Side chains at the interface of a minibinder and a RidA protein

Target, a RidA family protein from Pseudomonadota: MTIERIRVKTRSSPVLRHNDTVYLTGQIGEGATVTEQTKSCLARIDALLAEVGTDKRHLLQATIWLADMGDYDAVNEVWDAWVPEGCAPVRSCGEVSVLDPNSRVEIIIIAAMPAA

Starting binder, a 77-residue minibinder: GDDDDDYDDLVTVPFEAEFSDGKLRDVFLVFYKDEKDGTLHFLAAAIEDPDSGQSVIKDLEEAAKVLADANVTLEAR

Predicted starting complex, target first:
Amino acid sequence: MTIERIRVKTRSSPVLRHNDTVYLTGQIGEGATVTEQTKSCLARIDALLAEVGTDKRHLLQATIWLADMGDYDAVNEVWDAWVPEGCAPVRSCGEVSVLDPNSRVEIIIIAAMPAA
Amino acid sequence: GDDDDDYDDLVTVPFEAEFSDGKLRDVFLVFYKDEKDGTLHFLAAAIEDPDSGQSVIKDLEEAAKVLADANVTLEAR
């Protein structure tokens, strides 16, 4: 059993791999609109998954935190375009007080490593 | 606040580029910012392609070659 932590901080690990499962800290994005923030957020997720040798075809679980449920459709438009056909993870989407006051979306990903 | 300590030190540079095939693509360059000296370390380029989907390129030299097609200069490290 192996735990690898990338760029570990005092309070958290941005990326953690336990055996064949990868855990990302919650990702927020940059941009003036929730659409821009979601695209930025998903690009960050793409980069972090690639860093450890996996990708969005191996998603296991996604938790989406919205500052306002009124953004649900705009976020889904970006999300639905991003998720590969047949590769949707288990998903929960809900309204939360996101810690960063300028962030309208935060996405938390668990993914699998590709099969050997 | 304290949420910056809880999040990764990522920097995303979004832009749109026209490639030699005439297509406009959204490009997202993703870097990790080193806490010690502020140096940006390349993690990946995410390039949207409306015909073939999205490409994620983690190798800096490969990303630089692909982006050179759109006259974007990405320094190798």

The site has a helical face and a neighbouring patch made mostly of loops. The binder's strands lie against the helical face, with binder Phe28, Val30 and Ala44 covering target Ala43 and Ala47 amid the charges of target Lys39, Arg44 and Asp46. The binder's acidic N-terminal loop reaches target Arg7, Lys9 and Arg11, and its Tyr7 rests against target Ile28 and Glu106.

All structures and outcomes here come from computation, and no affinity has been measured. Each variant is made from the running best and compared with it.

Variant 1. D9N with F28Y is predicted to be neutral. Binder loop residue 9 gives up its salt bridge to target Lys9, while Tyr28, on the second strand, keeps target Lys39 and Ala43 but loses Ser40. Neither contact appears critical, and the starting design remains the running best.

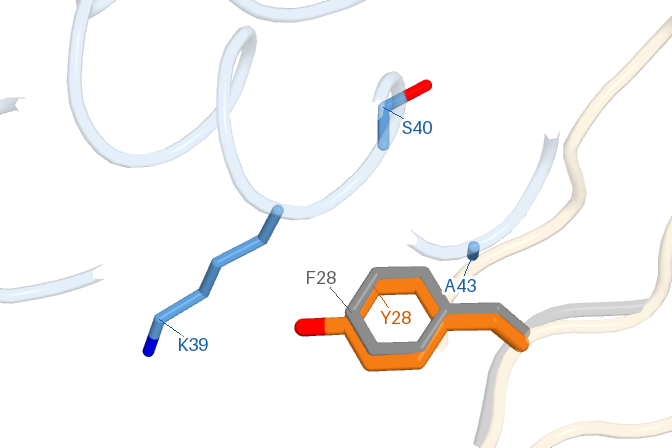
F28Y beside target Lys39, Ser40 and Ala43, with the old side chain gray, the new one orange and target residues blue. These views use one predicted model apiece and draw its polar contacts as dashes; some don't hold up in repeat predictions, and the text doesn't count them.

Variant 2. With D26E and K58P, the modelled interface improves. The longer Glu26 keeps the salt bridge to target Lys39 and also lies against it. Binder Pro58 stays against target Ala50, though without the lysine's hydrogen bond to its backbone, and binder Thr12 gains a hydrogen bond to target Glu30. Better reach or a stiffer loop could explain the gain. Both swaps are carried forward.

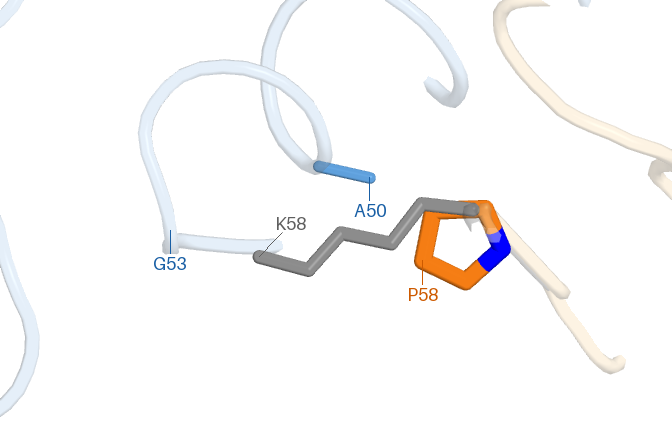
K58P with target Ala50 and Gly53.

Variant 3. L43P scores far below the running best. Binder Leu43 only brushes target Ala47, Leu48 and Glu51, and proline makes no lasting contact. Binder Gln54 also loses its hydrogen bond to target Lys56, and Pro58 leaves target Ala50. Proline lacks the backbone NH used in strand pairing, so it probably distorts the third strand and unseats its neighbours.

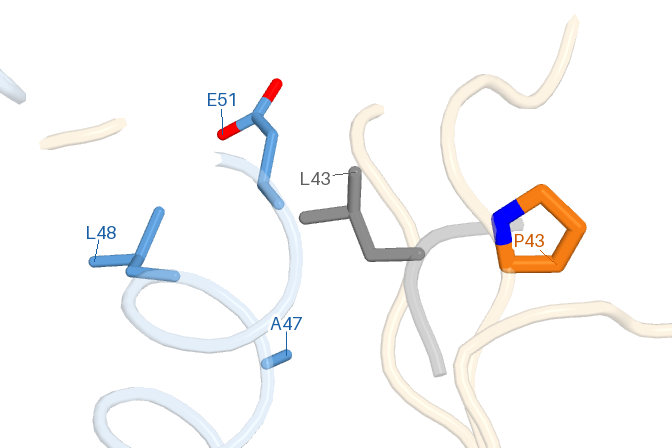
L43P with target Ala47, Leu48 and Glu51.

Variant 4. G1I and V56T together lower the predicted affinity. Binder residue 1 has no persistent target contact either way, and Thr56, on the fourth strand, meets target Asp46 as valine does. The contacts leave the decline unexplained, though a hydroxyl may suit this spot less than a methyl.

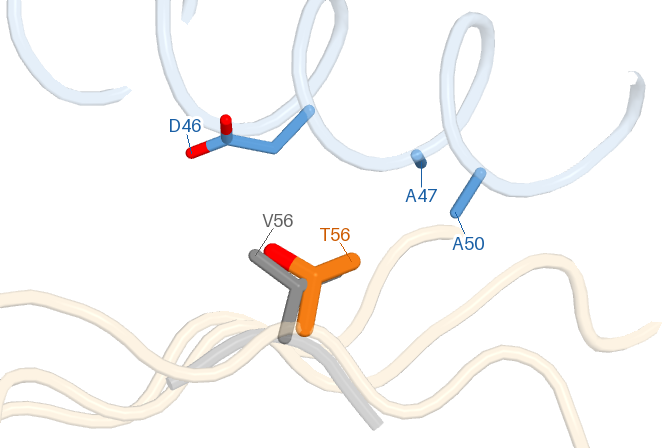
V56T with target Asp46, Ala47 and Ala50.

Variant 5. The predicted effect of D5I with V56L is negative. In the running best, binder loop residue Asp5 touches target Arg11 and makes a backbone hydrogen bond to target Ser12, whereas isoleucine merely grazes target Lys9. Leu56 still meets target Asp46, but with a longer, differently branched side chain. Either swap could be responsible.

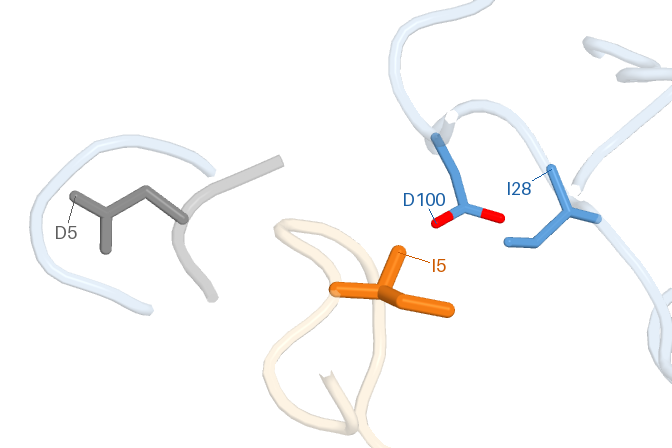
D5I with target Ile28 and Asp100, the old binder overlaid on the new pose.

Variant 6. D5N alone scores level with the running best. Asparagine also lets go of target Arg11 and Ser12, so those contacts seem dispensable. This shifts suspicion in the previous variant toward V56L, although isoleucine could carry a cost of its own.

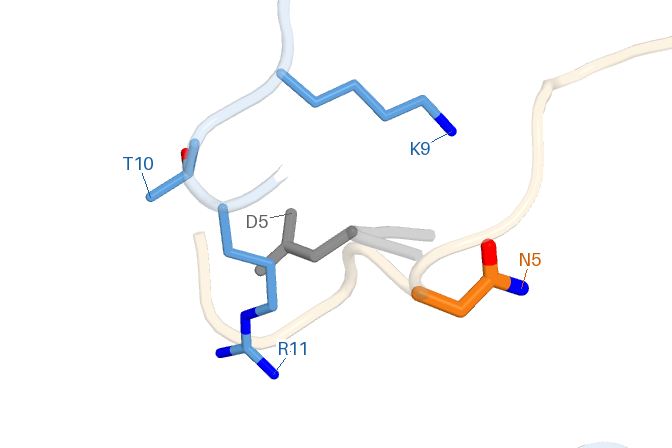
D5N with target Lys9, Thr10 and Arg11.

Variant 7. With D4V and L43Y, the modelled interface deteriorates sharply. Binder Val4 finds target Leu99, and Tyr43 hydrogen-bonds to target Arg7 and Glu51 while pressing against Ala47 and Leu48. However, binder Asp8 loses its salt bridge to Arg7, and Val30 loses target Ala43 and Arg44. The bulky ring may lever the sheet off the helix, trading central packing for peripheral bonds.

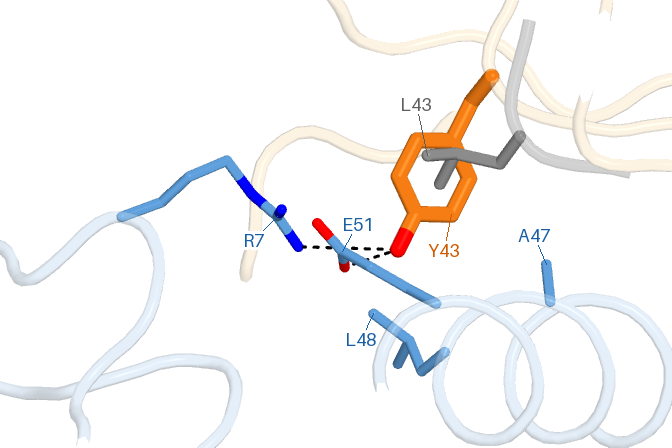
L43Y with target Arg7, Ala47, Leu48 and Glu51.

Variant 8. D3Y with Y32W leaves predicted affinity about unchanged. Binder Tyr3 replaces an acid close to target Asp100 and settles against Leu99, Asp100 and Pro101, but binder Asp6 and Tyr7 lose Leu99, perhaps cancelling any benefit. Binder Trp32 lies against target Arg7 just as tyrosine does. The running best stands.

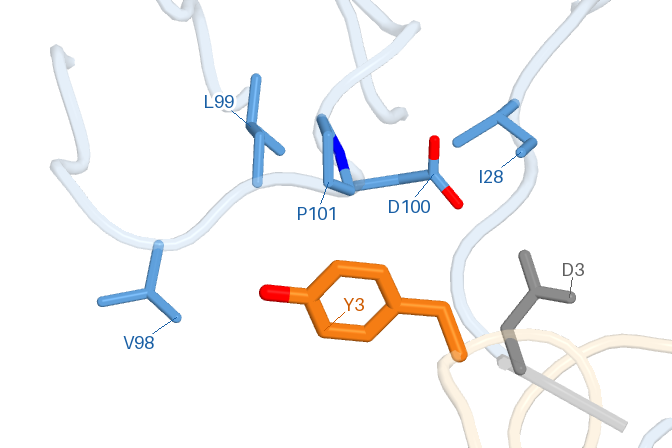
D3Y with target Ile28, Val98, Leu99, Asp100 and Pro101.

Variant 9. D8H and F28M make little predicted difference. Binder His8 abandons the salt bridge to target Arg7 and the contact with Pro14, while Met28 covers target Lys39, Ser40 and Ala43 as phenylalanine does. Position 28 seems to need nonpolar bulk more than a ring.

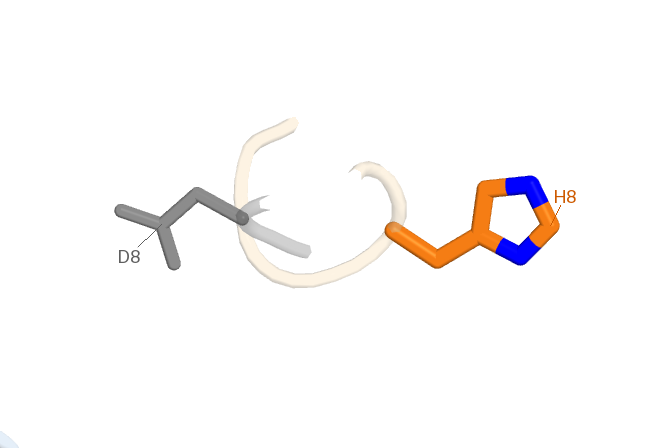
D8H, with the old binder overlaid on the new pose and no target residue near enough to draw.

Variant 10. The pair D5S and D8G is predicted to be neutral. Binder Ser5 holds no target residue, Gly8 makes only glancing contacts, and the backbone hydrogen bond of binder Tyr7 moves from target Lys9 to Gln27. The loop can apparently shed these acids and rearrange at little cost.

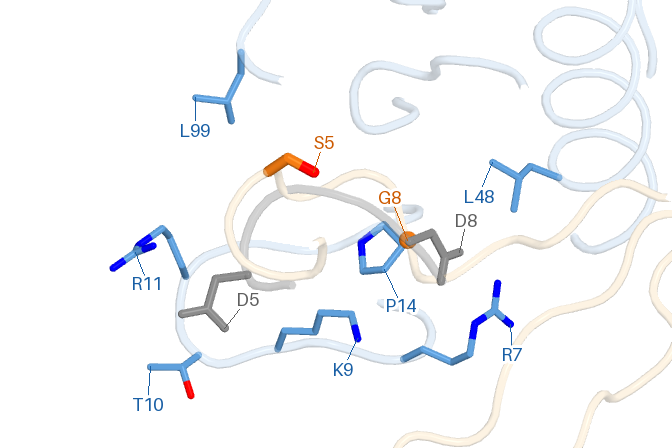
D8G and D5S with target residues including Arg7, Lys9, Arg11 and Pro14.

Variant 11. D5S with D9N scores much the same as the running best. Binder Ser5 exchanges target Arg11 and Ser12 for a backbone hydrogen bond to Lys9. Binder residue 9 only skims that lysine here, whether as aspartate or asparagine, so there is little to lose.

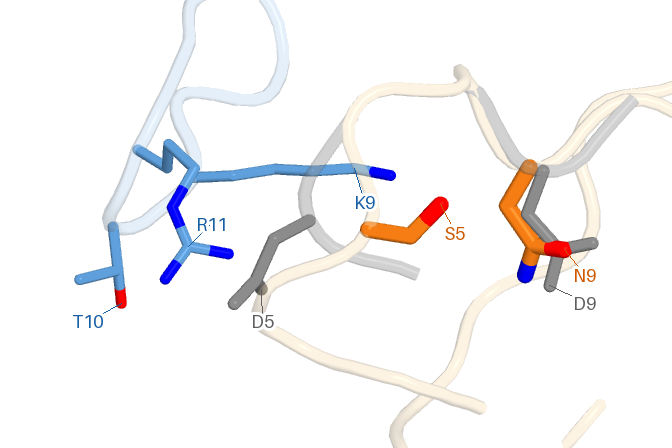
D5S and D9N with target Lys9, Thr10 and Arg11.

Variant 12. Predicted affinity is higher with D8G and T12D. On the binder's first strand, Thr12 hydrogen-bonds to target Glu30, Ser40 and Arg44. Aspartate drops Glu30, keeps Ser40 and forms a salt bridge with Arg44, while Gly8 gives up the one to target Arg7. Since D8G appears in the neutral variant 10, the new charge pair is the likelier cause, though T12D is not tested alone. Both swaps enter the running best.

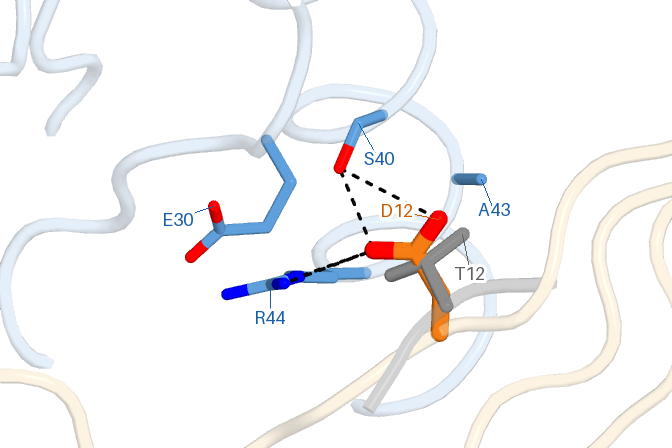
T12D with target Glu30, Ser40, Ala43 and Arg44.

Variant 13. G53T has no appreciable predicted effect. Neither glycine nor threonine at this position on the binder's fourth strand keeps contact with the target, which fits the result. Glycine stays.

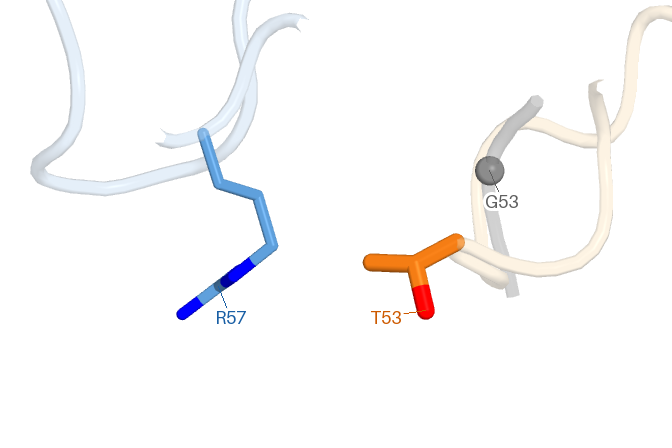
G53T with target Arg57, the old binder overlaid on the new pose.

Variant 14. A46V is predicted to be beneficial. Binder Ala46, on the third strand, hardly reaches target Ala43 and Asp46, whereas valine sits firmly against Ala43. The added methyl groups probably fill space above that small residue, and valine also suits a strand. The gain comes even though binder Glu48 nears the similarly charged target Asp46 and Leu43 slips off target Ala47. This becomes the running best.

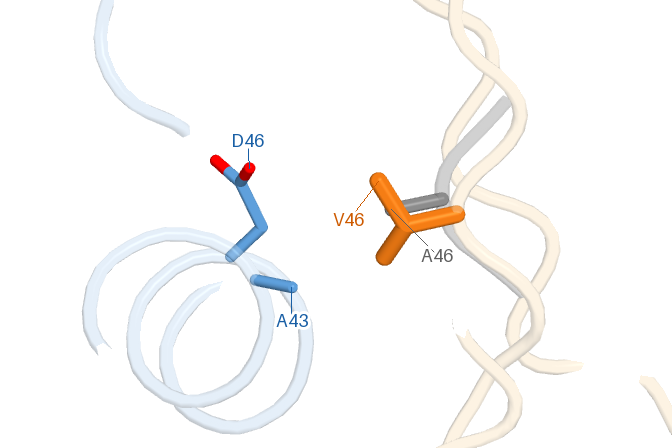
A46V with target Ala43 and Asp46.

Variant 15. L10D with L43N makes predicted affinity much lower. Binder Asp10 keeps the contacts with target Arg44 and Leu48 and adds a salt bridge to Arg7, while Asn43 touches target Ala47 instead of Glu51. Binder Tyr7 loses its backbone hydrogen bond to target Gln27. Placing polar groups where two leucines sit near target Leu48 may cost more than a salt bridge repays, but the swaps cannot be separated.

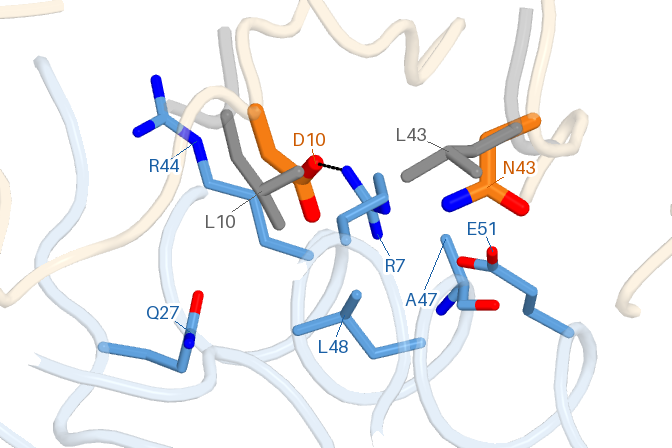
L10D and L43N with target Arg7, Gln27, Arg44, Ala47, Leu48 and Glu51.

Variant 16. D9N with F28Y, now on the current running best, is again neutral in the prediction. Binder Asn9 turns a salt bridge with target Lys9 into a hydrogen bond, and Tyr28 retains target Lys39, Ser40 and Ala43. The added hydroxyl offers no evident advantage.

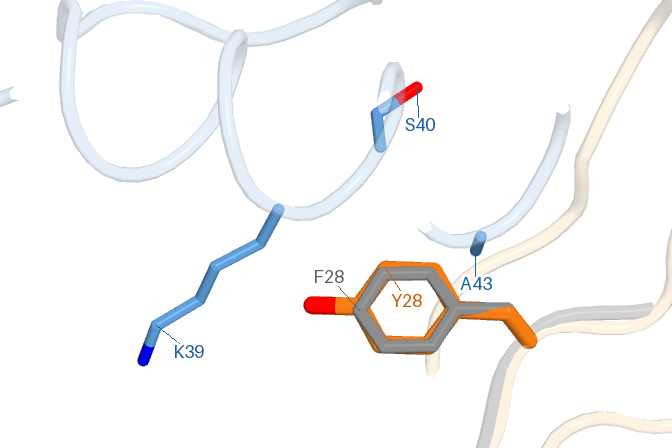
F28Y with target Lys39, Ser40 and Ala43.

The best design overall is variant 14, which carries D8G, T12D, D26E, A46V and K58P. It scores far above the start, and its interface is predicted with confidence.

Final binder: GDDDDDYGDLVDVPFEAEFSDGKLREVFLVFYKDEKDGTLHFLAAVIEDPDSGQSVIPDLEEAAKVLADANVTLEAR

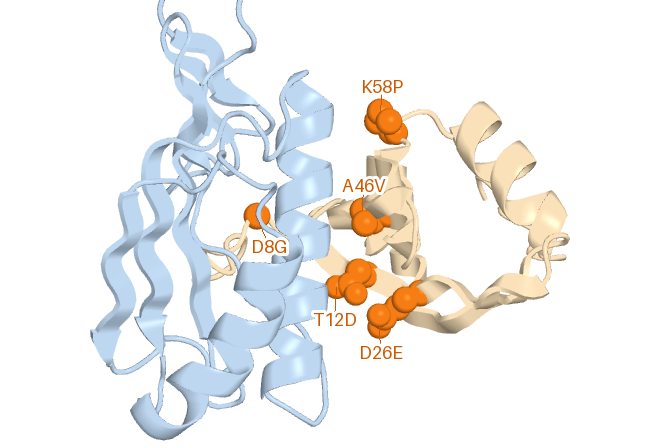
The final complex, with the target pale blue, the binder pale orange and side chains that differ from the start as orange spheres.

The predictions favor a nonpolar sheet face fitted closely over target Ala43 and Ala47, using binder Val30, Ala44 and Val46, with a sizeable side chain such as phenylalanine, tyrosine or methionine at 28. Around this patch they favor acids facing the helix's basic residues: binder Asp12 for target Arg44 and Glu26 for target Lys39. Binder Gln54 supplies hydrogen bonds to target Asp46 and Lys56, and Pro58 rests on target Ala50. In the binder's N-terminal loop, Tyr7 lies against target Ile28 and Leu99, while the acids at 3, 5, 8 and 9 appear individually replaceable.

The predictions argue against proline at binder position 43 and, less directly because those swaps come in pairs, against a bulky or polar residue there, an acid in place of Leu10, or threonine or leucine in place of Val56. Extra hydrogen bonds and salt bridges at the edge are not expected to help if they disturb the packing on the helix.